A tyrosine on a loop marked one end of the binding site, beside a helical surface of isoleucine, leucine and methionine edged with charged residues. The target was a ferritin-like diiron domain-containing protein from a Euryarchaeota archaeon, and the starting design was a 63-residue minibinder. Every structure and outcome here was computed, and none was confirmed by experiment.

Target sequence: MSKELIDGLNQSLQLEIMAIIMYLNHSYMVFGPNRKAMSDTLKGIARQEMNHMETLSKRIVGLGGVPTVKYPQINQTDRIEEMLKNDINAEKGGIERYKRNRELAEREGDLPTVNMLDTIIQQEQEHLDEFNNMMKHNPL

Starting binder: VLTEQEERILEAQGRALLRWFREMQEREERSGDPDDDFPSDDDVAELFREMREAAEEVEAADR

Modelled complex:
Amino acid sequence: MSKELIDGLNQSLQLEIMAIIMYLNHSYMVFGPNRKAMSDTLKGIARQEMNHMETLSKRIVGLGGVPTVKYPQINQTDRIEEMLKNDINAEKGGIERYKRNRELAEREGDLPTVNMLDTIIQQEQEHLDEFNNMMKHNPL
Amino acid sequence: VLTEQEERILEAQGRALLRWFREMQEREERSGDPDDDFPSDDDVAELFREMREAAEEVEAADR
Repeated sequence: MSKELIDGLNQSLQLEIMAIIMYLNHSYMVFGPNRKAMSDTLKGIARQEMNHMETLSKRIVGLGGVPTVKYPQINQTDRIEEMLKNDINAEKGGIERYKRNRELAEREGDLPTVNMLDTIIQQEQEHLDEFNNMMKHNPL
Repeated sequence: VLTEQEERILEAQGRALLRWFREMQEREERSGDPDDDFPSDDDVAELFREMREAAEEVEAADR
């Protein structure tokens, strides 16, 4: 049981490491009249993902696991729409993994981990909403 | 499917991120300025320089 939860938390940690690197990469590659606003938003979200990385690592150690340093391969792009689609997919995939971790923690009666995961899930939904809003266009 | 070299590169780059993040946290702790925990453009450039060096080190070891 705890091994399955530790493995699940490490899968989330890998996705967080990927998200941090990908969002920071996008932040310095955006150009044009909206560059500063988009770059600052991406860096702000990445900074919050770094908090998630630290929180996950501490929880994994507390459960007797070893935090991973691995992360999934990132697809490079220089097109802003593709950047945002990849960011949206990363947030969706991260939320799905966190929901599975929450089920595992709840089955084990690990309520502090459930509370941690609920907080992180809410923050990830806010990131997803922000990326979705960045894709939208106001009516002319 | 990733090659073994590609997996070693990704792992080395993940370690570079962790070192870089730890350095940023230590900078904030020394200064006490919460704005020091936000990555500047220079901080981001330094991260990607370090990640590139990590990848090159793996590649050099394989040659």

The binder's first helix ran from the target's V69 and Y71 across to M50, M53 and E54. A loop then passed the target's R47 and K43, and a second helix lay against I21, L24 and Y28. Each trial made swaps in the best binder so far, called the parent.

## Trial 1: G14P/F48D

G14P/F48D was predicted to bind far more weakly, and no reliable complex emerged. The binder's G14 had grazed the target's V69 and Y71, while F48 rested on I21, L24 and N25. Proline can disrupt a helix and aspartate is poorly suited to a greasy patch, so either swap could have been responsible.

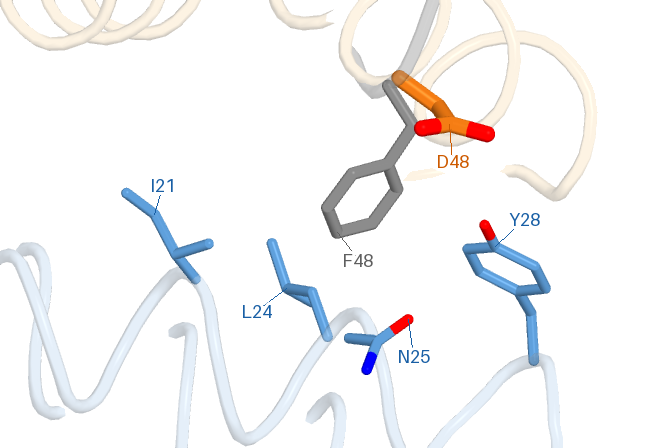
F48D laid onto the parent's pose near target I21, L24, N25 and Y28, with the old side chain gray, the new one orange and target residues blue. In every panel, a dashed line is a polar contact in that particular model; the text counts only contacts that most of the models share.

## Trial 2: L18A

L18A weakened predicted binding. Leucine in the first helix had packed against the target's M53 and V69, whereas alanine kept no steady contact. A methyl group was probably too short to bridge these hydrophobic residues.

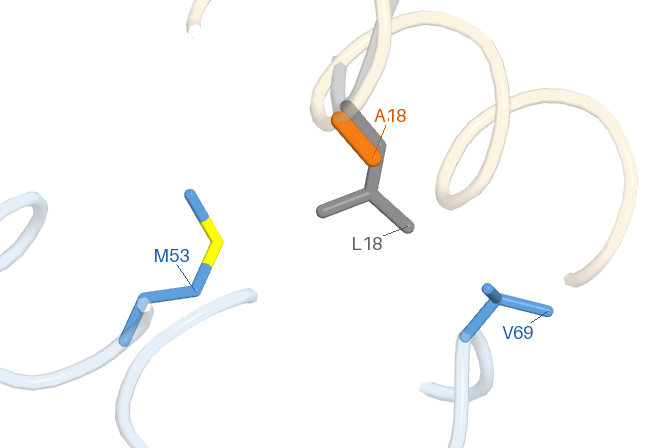
L18A with target M53 and V69.

## Trial 3: F21Y

F21Y was predicted to bind more tightly and became the parent. The ring still lay on the target's M50 and M53, and its new hydroxyl formed a hydrogen bond to E54. Tyrosine likely suited this boundary between nonpolar and acidic surface. In the binder's loop, F38 moved from the target's K43 to M50, and D37 lost its backbone hydrogen bond to R47.

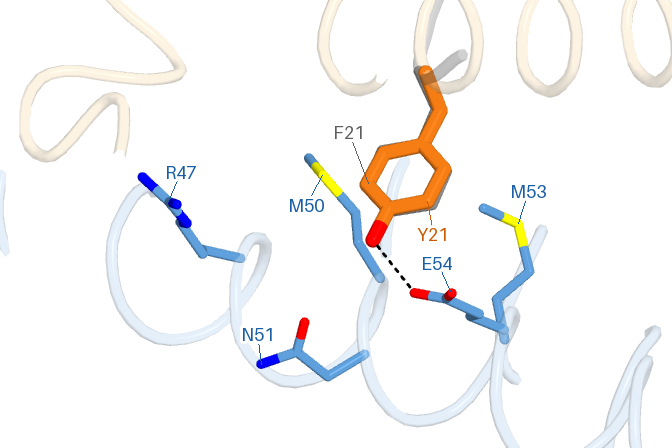
F21Y with target R47, M50, N51, M53 and E54.

## Trial 4: G14D/E28W

With G14D/E28W, predicted binding was much weaker, and the binder could not be placed with confidence. Aspartate introduced bulk and charge where glycine had sat close to the target's V69 and Y71. Tryptophan removed the acid that had formed a salt bridge with the target's R47. Both were plausible costs, and the trial did not separate them.

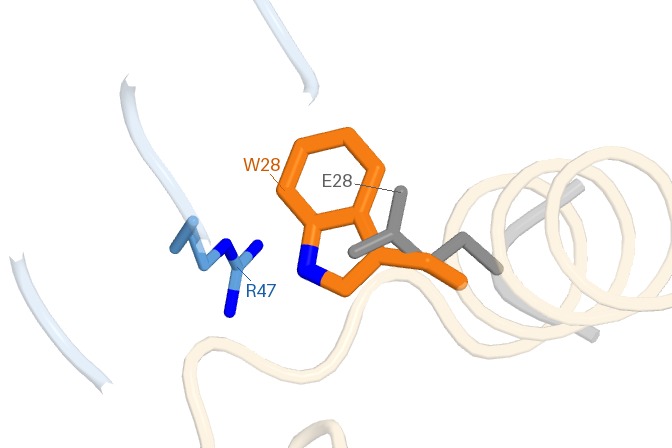
E28W laid onto the parent's pose beside target R47.

## Trial 5: Q13K/E26A

Q13K/E26A tightened predicted binding, and both swaps were carried forward. Lysine continued to pack on the target's Y71 but gave up glutamine's hydrogen bond to it. Binder position 26 had no steady target contact before or after. Lysine can lie favorably along an aromatic ring and alanine favors helices, but the contacts did not explain the gain or show which swap supplied it.

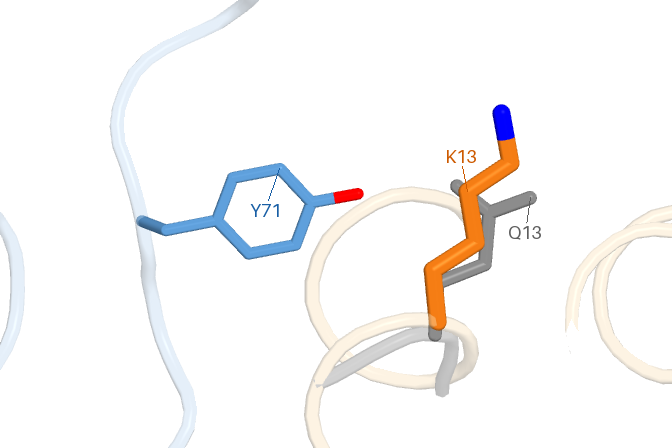
Q13K with target Y71.

## Trial 6: L10R

L10R left predicted binding about the same, and the parent stayed. Arginine packed on the target's Y71 and Q73 as leucine had, adding a hydrogen bond to the Y71 backbone. That bond may have been offset by losses elsewhere: the binder's L17 left I17, W20 left L24, and D35 lost a backbone hydrogen bond to R47.

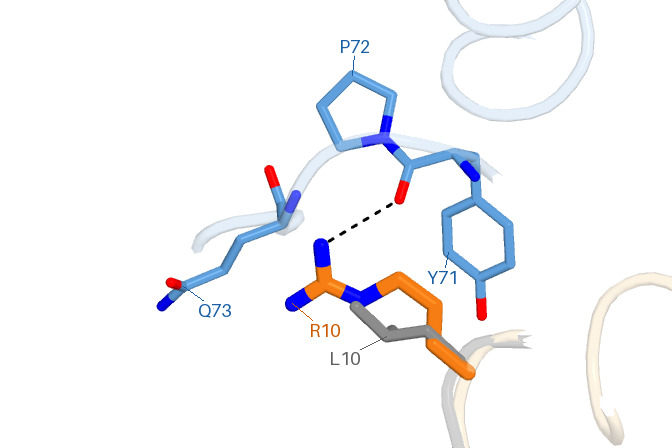
L10R with target Y71, P72 and Q73.

## Trial 7: L10W/D35N

The L10W/D35N variant was expected to bind far more weakly. Tryptophan packed on the target's Y71 and hydrogen-bonded to its backbone, but lost Q73. In the binder's loop, asparagine lost the backbone hydrogen bond that D35 had made with the target's R47. A bulky ring or the loss of negative charge near R47 could have hurt, despite a new salt bridge from the binder's E7 to K70.

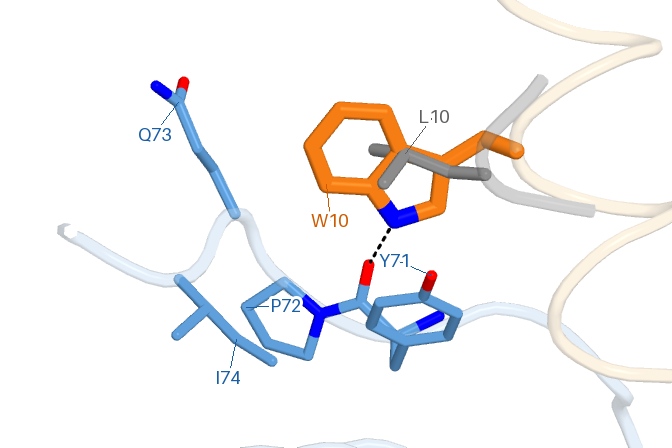
L10W with target Y71, P72, Q73 and I74.

## Trial 8: E46R

E46R was predicted to bind more weakly. Neither side chain at this second-helix position touched the target steadily, so the effect was probably indirect. The binder's E28 lost its salt bridge to R47, L10 left Q73 and L17 left I17. Meanwhile, the binder's E7 and D37 gained salt bridges to K70 and R47, and F38 regained K43. Reversing the charge may have disfavored approach to a basic region, though the mixed contacts gave no clear answer.

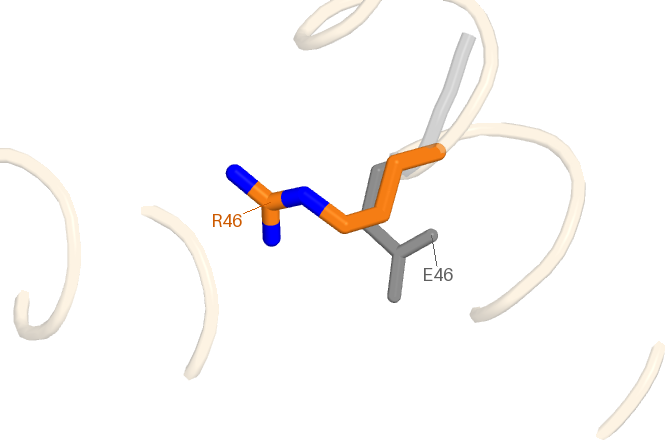
E46R, with no target residue close enough to be drawn.

## Trial 9: Y21I/L47W

Predicted binding was far weaker for Y21I/L47W, which yielded no dependable pose. Isoleucine removed both the ring that had covered the target's M50 and M53 and the hydroxyl that bonded to E54. Tryptophan added bulk where the binder's L47 had only brushed the target's L24. Losing tyrosine was a likely cost given trial 3, but crowding in the second helix could also have contributed.

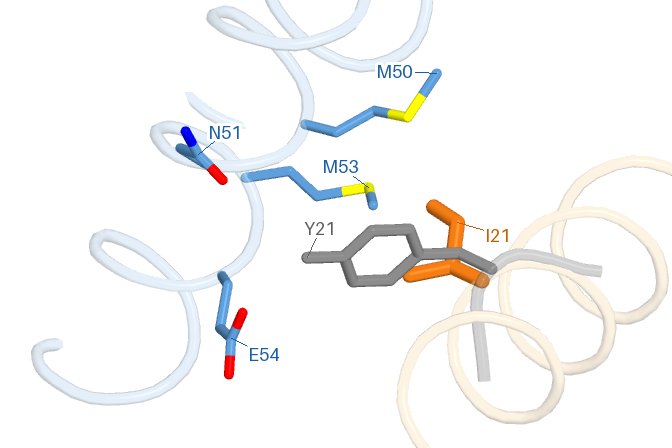
Y21I laid onto the parent's pose near target M50, N51, M53 and E54.

## Trial 10: V44Y

V44Y gave weaker predicted binding. Tyrosine packed on the target's L24 and Y28 just as valine had, but the surrounding contacts shifted. The binder's D41 and F48 gained contacts with Y28, and Y21 packed on E54, while L17 lost I17, W20 lost L24 and E28 lost its salt bridge to R47. The larger side chain may have changed how both helices sat on the target.

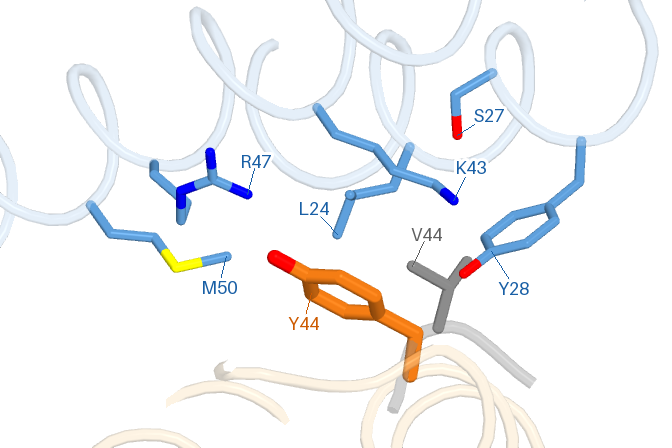
V44Y with target L24, S27, Y28, K43, R47 and M50.

## Trial 11: L10R/E11D/F38W/M51L

L10R/E11D/F38W/M51L was predicted to bind more tightly, and all four swaps entered the parent. Arginine packed on the target's K70 and Y71, although this brought like charges together. Aspartate kept glutamate's contact with V69 and added a salt bridge to K70, perhaps easing that repulsion. Tryptophan preserved phenylalanine's packing on the target's R47 and M50 and its backbone hydrogen bond to R47. Leucine only grazed the target's I21, on which methionine had packed.

Elsewhere, the binder's Y21, V44 and F48 gained packing on E54, K43 and I21, respectively, while L18 lost V69, W20 lost L24 and D35 lost its bond to R47. L10R alone had been neutral, so the gain presumably needed at least one of the other swaps.

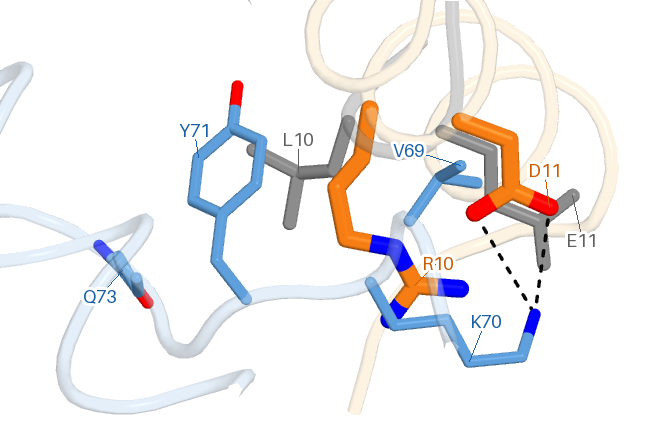
L10R and E11D with target V69, K70, Y71 and Q73.

## Trial 12: R15E

R15E made no real difference to predicted binding and was not kept. Glutamate packed against the target's V69 as arginine had. This first-helix contact probably relied on the side chain's nonpolar stem, with little regard for the charge at its tip.

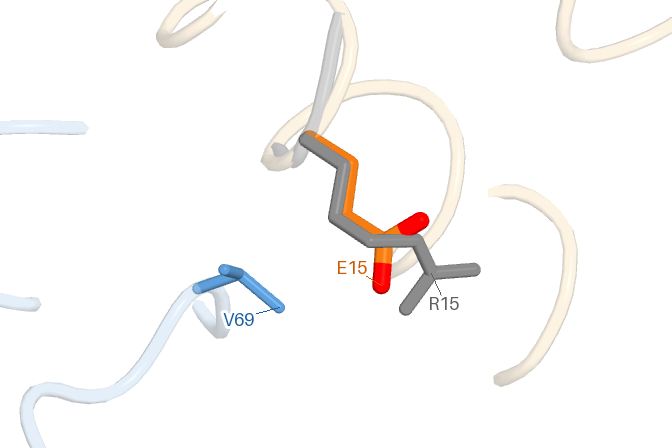
R15E with target V69.

## Trial 13: R10E/Q25N

For R10E/Q25N, the prediction was weaker binding. Glutamate removed the like-charge pairing with the target's K70, but also gave up arginine's packing, only skimming V69 and Y71. Asparagine, shorter than glutamine, lost the hydrogen bond to the target's E54. The binder's Y21 also stopped packing on E54 and V44 left K43, though L51 gained I21. Reduced reach at either swapped position could explain the result.

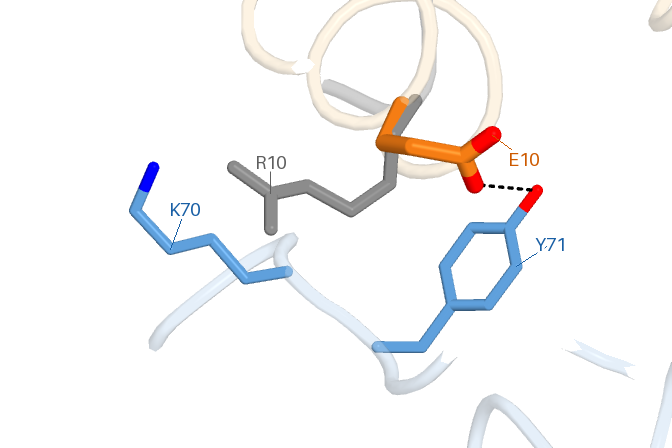
R10E with target K70 and Y71.

## Trial 14: R15E/P39V/D41Q/L51V

R15E/P39V/D41Q/L51V was predicted to bind much more weakly, with no trustworthy placement on the target. R15E had been harmless alone, which pointed toward the other swaps. Glutamine removed the charge behind D41's salt bridges to the target's R35 and K43. The binder's P39 had lightly touched L24, K43 and R47, and its ring may have shaped the loop. L51V shortened a side chain already barely reaching the target's I21. Their shares of the loss remained unknown.

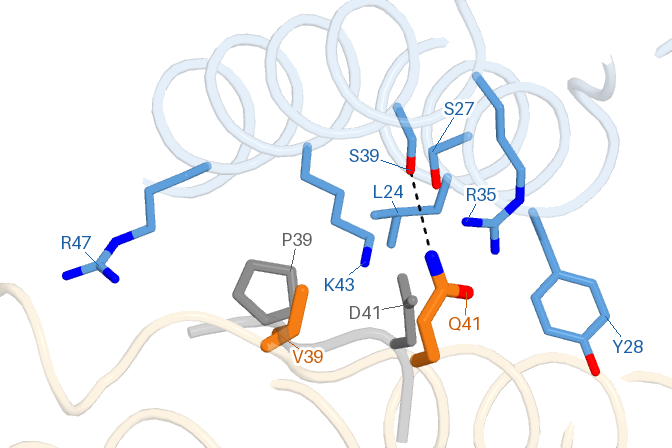
D41Q and P39V with target L24, S27, Y28, R35, S39, K43 and R47.

## Trial 15: R10W/V44L

Far weaker binding was predicted for R10W/V44L. Tryptophan packed on the target's Y71 and Q73 but left K70, which also lost its salt bridge with the binder's D11. Leucine kept only L24 of valine's contacts with the target's L24, Y28 and K43. The binder's L51 replaced F48 on the target's I21. Both swaps echoed earlier setbacks, with tryptophan at position 10 and a larger residue at 44, but neither was isolated here.

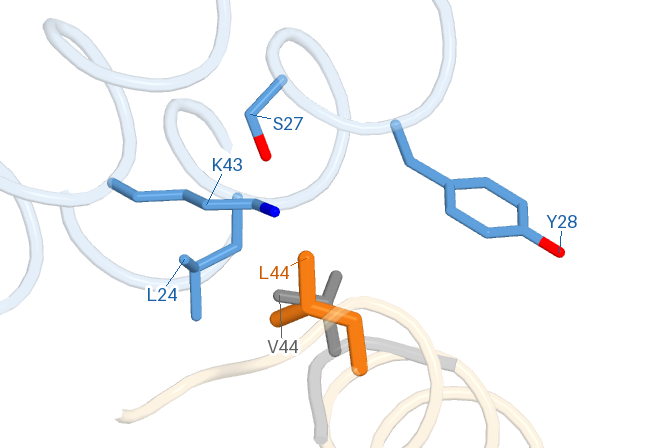
V44L with target L24, S27, Y28 and K43.

## Trial 16: G14S/L17F/P39H/V44A

G14S/L17F/P39H/V44A left predicted binding far weaker and the pose unresolved. Serine added a side chain near the target's V69 and Y71, and phenylalanine enlarged the leucine that had fitted against I20 and I21. Histidine replaced the loop proline near the target's K43 and R47, while alanine trimmed the valine that had contacted L24, Y28 and K43. Crowding, loop flexibility and lost packing were all possible causes.

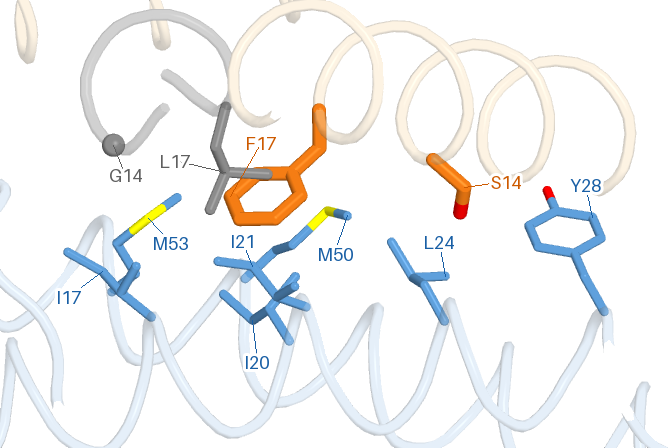
L17F and G14S with target I17, I20, I21, L24, Y28, M50 and M53.

## What the target favored

The best design came from trial 11 and carried L10R/E11D/Q13K/F21Y/E26A/F38W/M51L. It was predicted to bind far more tightly than the start, with a confidently modelled interface.

Final binder: VLTEQEERIRDAKGRALLRWYREMQAREERSGDPDDDWPSDDDVAELFRELREAAEEVEAADR

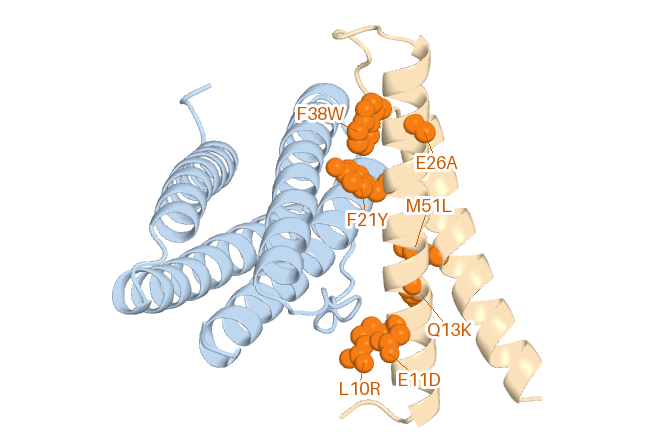
The final complex, with the target pale blue, the binder pale orange and side chains that differ from the start as orange spheres.

The predictions favored hydrophobic cover of the target's helices: binder L17 on I20 and I21, L18 on M53, W20 and W38 on M50, and F48 on I21 and L24. Single swaps gave the clearest support for leucine over alanine at 18, compact valine over tyrosine at 44, and tyrosine at 21, which covered the methionines while bonding to E54.

Around this core, the favored design matched the target's bases with acids: binder D11 with K70, E28 with R47, and D41 with R35 and K43. Q25 reached the target's E54, and the long side chains of R10 and K13 lay against Y71. Binder position 15 accepted either charge.

The predictions argued against arginine at binder position 46 and, less certainly, against tryptophan at 10, replacing G14 or P39, and removing the acids near the target's basic patch. Those less certain warnings came only from combined swaps.